Nanobody edits against a bacterial WYL domain-containing protein

The target is a bacterial WYL domain-containing protein, possibly just one domain of it. Its sequence: MDRDIRRAIANKRLIELLYESKRRVAEPHDYGIQKGAAKLLVYQVGGESSSRIPGWKHLDVAKIERLVVLDQAFRGSRGAAHRHHKSWDVLFARVE

The starting nanobody (VHH): EVQLVESGGGVVQPGGSLRLSCVASRINFGTTLFAWYRQTPGNQRDWLATIYNDGYTTYADSVKGRFTVSRDNAKNTVYLQMNSLRPEDTALYYCRDLQYSYWGQGTLVTVSS

The site spans strand residues R23, V25, E27, V45 and G46 and nearby loops, including P54 and the stretch from D71 to R75. Numbering is sequential along each chain, with no antibody scheme. All structures and binding effects here are model predictions, and none has been measured. The starting nanobody, which the model cannot place reliably on the target, is the initial best design so far.

Y56L, in CDR2: predicted binding deteriorates versus the start. Leucine gives up the aromatic ring and hydroxyl, but neither version docks reliably, so no contact explains the drop.

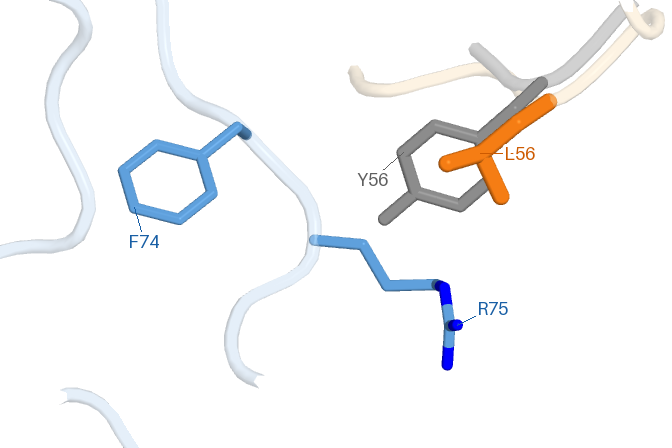
Y56L near target F74 and R75, with the old side chain gray, the new one orange and target residues blue. In every panel, a dashed line is a polar contact in that particular model; some don't hold up in repeat predictions, and the text doesn't count them.

The model suggests that Y52M, also in CDR2, hinders recognition of the target. A flexible thioether replaces a rigid ring, and the binder's placement stays uncertain.

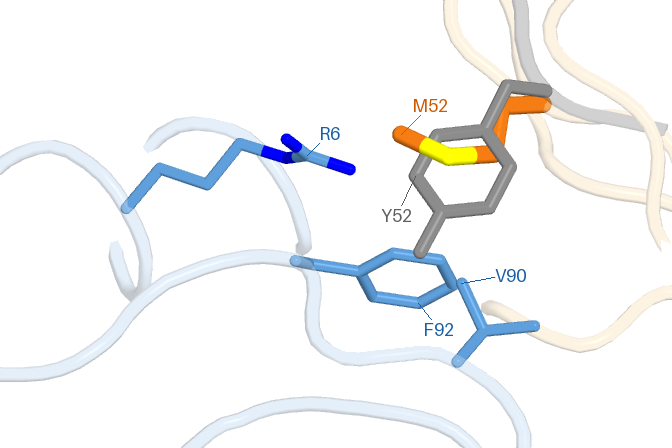
Y52M with target R6, V90 and F92, the old binder laid onto the new pose.

In this model, Q99K in CDR3 appears to leave the nanobody worse at binding. Added positive charge could be unwelcome at an arginine-rich site, though without a dependable pose that is a guess.

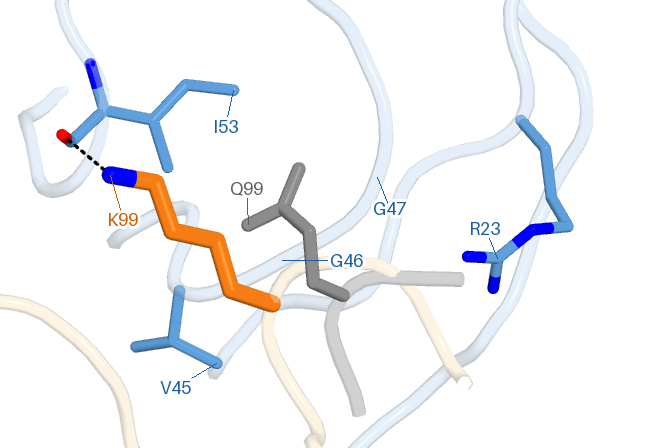
Q99K near target R23, V45, G47 and I53.

Following A35F in CDR1, the complex is predicted to be less stable. A methyl grows into a bulky aromatic group, again with no trustworthy contacts to interpret. None of these edits is kept.

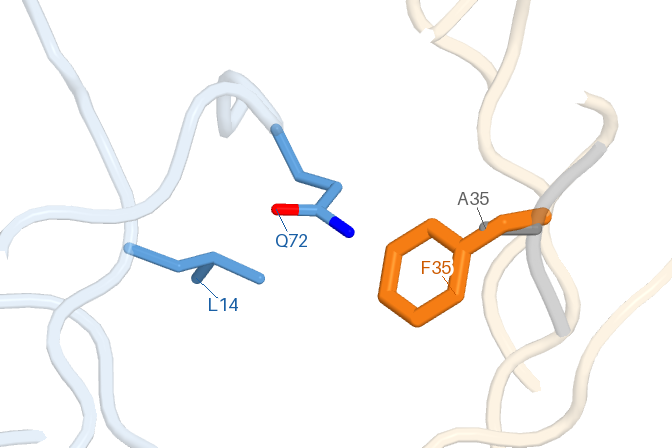
A35F near target L14 and Q72.

Checked in silico, T32V in CDR1 together with L98Y in CDR3 looks like a large upgrade. The binder now takes a defined pose. Its V32, with a methyl in place of threonine's hydroxyl, rests against the nonpolar target residues V45 and P54. Its Y98 packs on target V25 and Q72 and hydrogen-bonds to Q72, while the Y98 backbone bonds to target R23 and the backbone of target G47. The edits arrive together, so neither gets sole credit. Both carry forward.

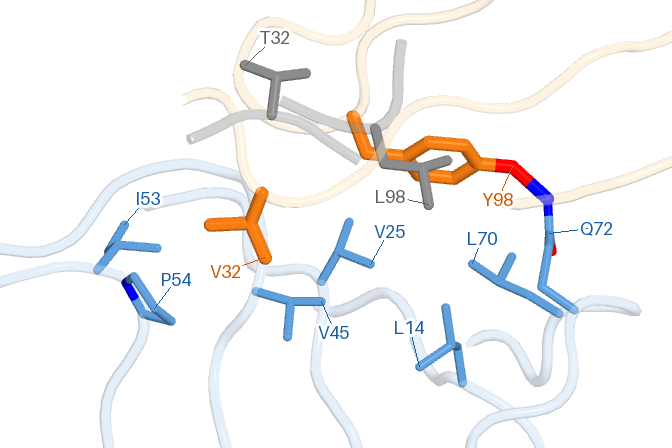
T32V and L98Y with target V25, V45, P54 and Q72.

T58M, in CDR2: predicted binding deteriorates sharply versus the best design so far. Binder T58 sits against target A73, and with methionine the pose becomes unreliable. A long side chain may not fit where the short, branched one does.

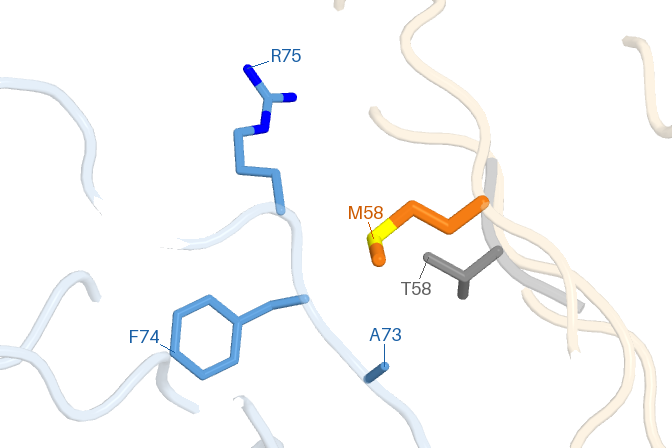
T58M beside target A73, F74 and R75.

The model suggests that V32L greatly hinders recognition. Valine's packing on target V45 and P54 gives way to an uncertain placement. Leucine is also hydrophobic, so I infer that size and branching matter on this patch.

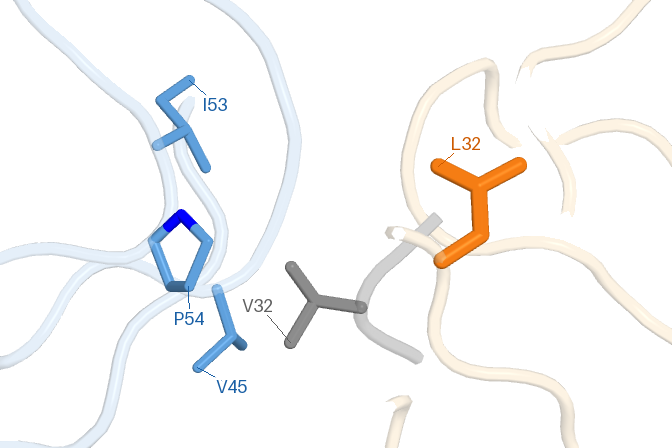
V32L beside target V45, I53 and P54.

In this model, Y56N appears to leave the nanobody worse at binding. Binder Y56 lies against target R75, and with asparagine the complex loses its defined pose. An aromatic face suits arginine's flat, charged end, and a small amide is probably a poor substitute.

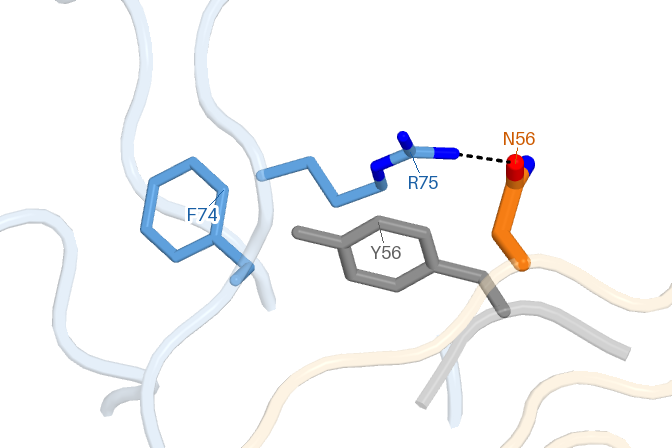
Y56N beside target F74 and R75.

Following Y52W, the complex is predicted to be more stable. Binder Y52 hydrogen-bonds to target E27. Tryptophan keeps that bond and adds packing on target F74, which binder T58 now contacts too. The indole plausibly suits this spot by offering an NH to the acid and a broader surface to the phenyl ring. W52 carries forward.

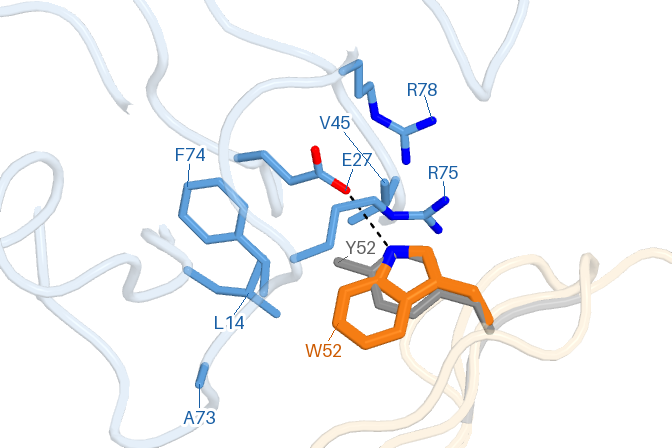
Y52W with target E27, V45, F74 and R78.

Checked in silico, Y56N together with S101N in CDR3 looks like a large downgrade. Beforehand, binder Y56 packs on target R75 and binder S101 hydrogen-bonds to target R23. Afterward there is no reliable pose. Y56N is unfavorable alone, so the effect of S101N is unclear.

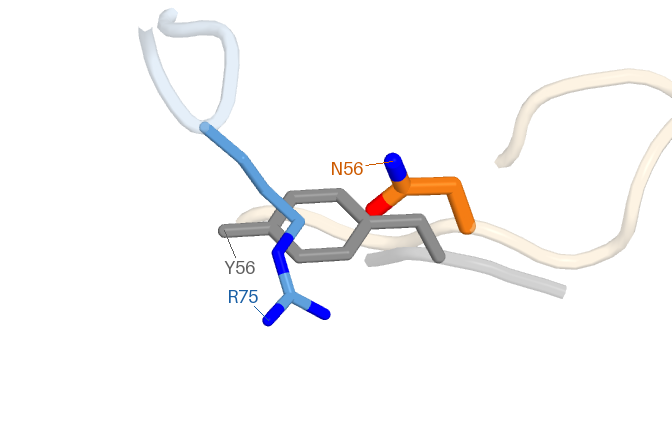
The Y56N edit of this pair, beside target R75.

Y100S, in CDR3: predicted binding deteriorates versus the best design so far. Both side chains only graze target R23, so the contacts don't explain the loss. Y100 stays.

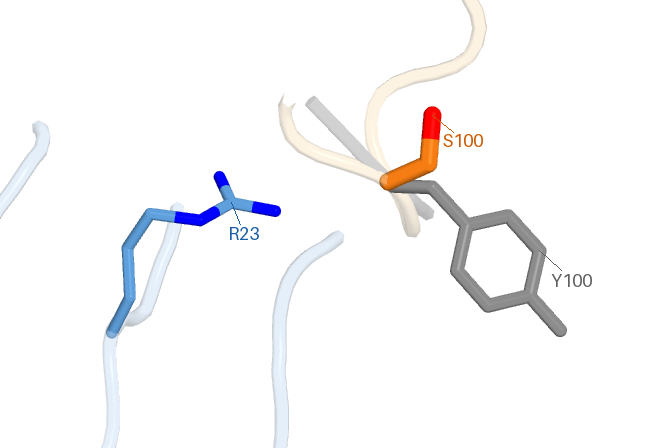
Y100S near target R23.

The model suggests that Y98S enhances recognition. Tyrosine's contacts with target R23, V25, G47 and Q72 are replaced by a hydrogen bond from serine to the backbone of target V45. Elsewhere, binder framework residue W47 gains packing on target A73, and binder T50 gains a hydrogen bond to target Q72. The smaller residue may let the surrounding surface settle against that target loop. S98 carries forward.

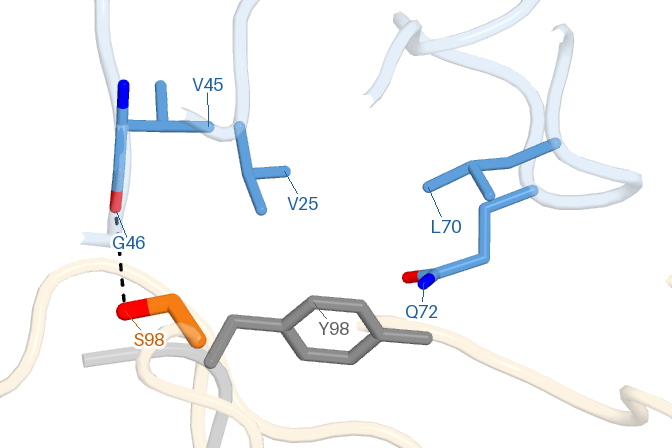
Y98S with target V25, V45, G46 and Q72.

In this model, Y56F appears to leave the nanobody worse at binding. Phenylalanine still packs on target R75, so the contacts offer no clear cause. The only chemical difference is the hydroxyl, which suggests that a ring alone is not enough.

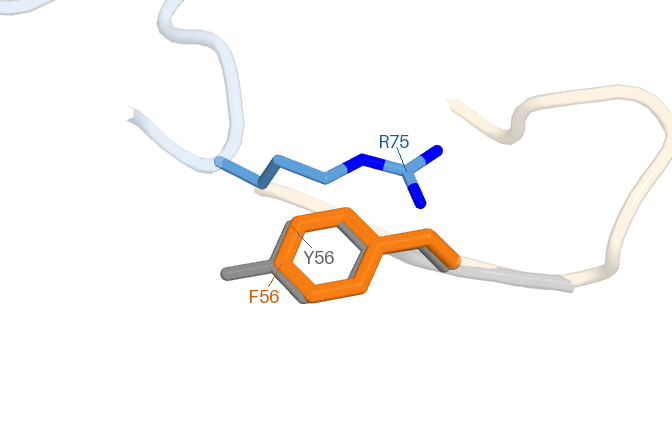
Y56F beside target R75.

Following S98L, which restores the starting residue, the complex is predicted to be less stable. Leucine only brushes target L14, R23, V25, G46, G47 and Q72, and serine's bond to the target V45 backbone is gone. Loose nonpolar contact apparently doesn't make up for a well-placed hydrogen bond.

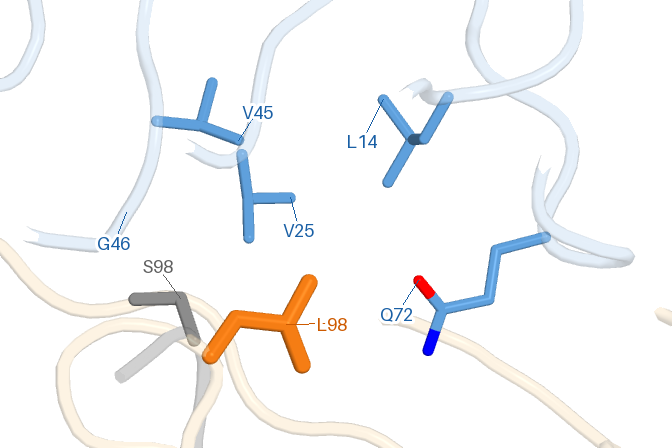
S98L with target L14, V25, V45, G46 and Q72.

Checked in silico, S98E looks like a large downgrade. Glutamate trades the bond to target V45 for a salt bridge with target R23, but it also comes close to the like charge of target E16. The pose shifts, binder W47 leaves target A73, and the backbone of binder Q99 loses its hydrogen bond to R23. Repulsion and displacement likely outweigh the new ion pair.

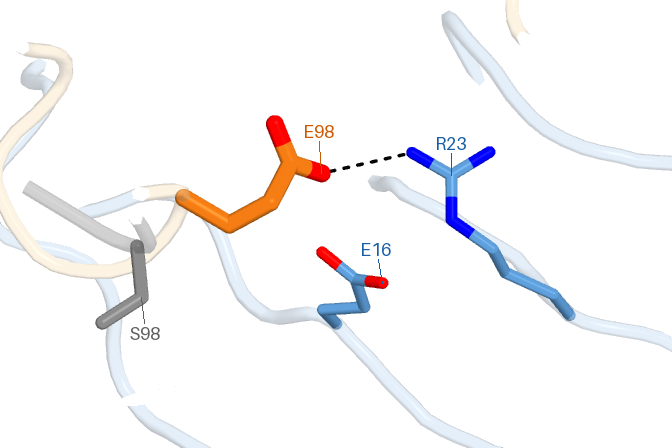
S98E with target E16 and R23, the old binder laid onto the new pose.

Y56N, now with W52 and S98 in place: predicted binding deteriorates sharply versus the best design so far. Asparagine still touches target R75, but binder D54 loses its salt bridge to that arginine. Tyrosine may therefore help hold R75 where the aspartate can reach it.

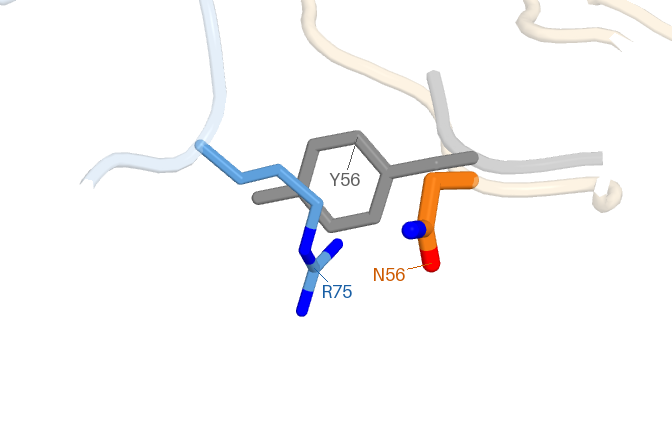
Y56N in the W52 and S98 background, beside target R75.

The model suggests that A35T together with S101Y has about no effect on recognition. Binder position 35 barely reaches target Q72 either way. S101 has no persistent contact at this stage, whereas Y101 packs on and hydrogen-bonds to target R23. Meanwhile, binder T50 loses its bond to Q72. Gain and loss may cancel, and neither edit is kept.

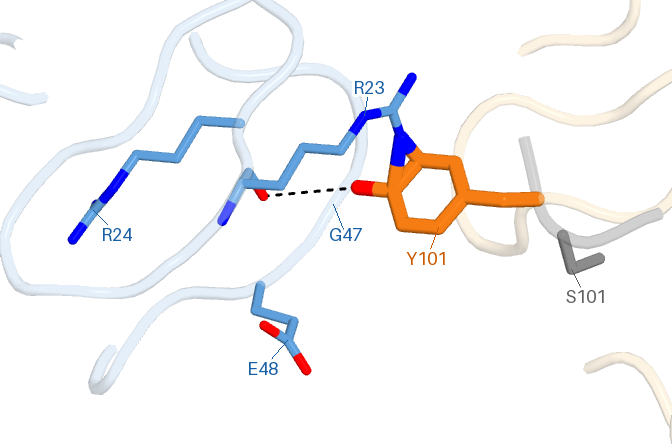
The S101Y edit of this pair, with target R23, R24, G47 and E48.

The best design overall differs from the start by T32V, Y52W and L98S. It is predicted to bind far better, with a confidently modelled interface. Its sequence: EVQLVESGGGVVQPGGSLRLSCVASRINFGTVLFAWYRQTPGNQRDWLATIWNDGYTTYADSVKGRFTVSRDNAKNTVYLQMNSLRPEDTALYYCRDSQYSYWGQGTLVTVSS

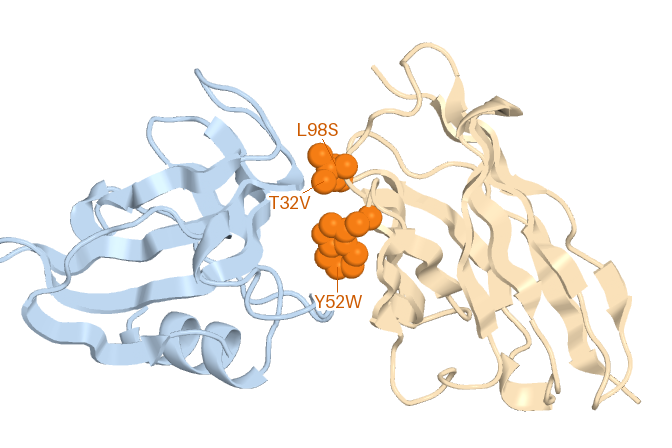
The whole final complex, with the target pale blue, the binder pale orange and the side chains that differ from the start as orange spheres.

The predictions favor a binder that covers target V45 and P54 with compact hydrophobic residues. Binder V32 meets both, and L33 adds packing on V45. At binder position 98 they favor a small hydrogen-bonding side chain, with serine reaching the target V45 backbone while the neighboring Q99 backbone bonds to target R23.

In CDR2, they favor tryptophan at 52 to bond with target E27 and pack on F74. They also favor short, polar T58, which packs on target A73 and F74 and bonds to the A73 backbone, and Y56 alongside acidic D54 to hold target R75. Binder T50 and framework Y37 hydrogen-bond to target Q72, and framework W47 covers target D71 to A73, though these three, L33 and D54 are never varied here.

The modelled results argue against leucine at binder position 32, methionine at 58, and bulk or negative charge at 98. They also argue against trading Y100 for serine, or Y56 for any replacement tried, even phenylalanine.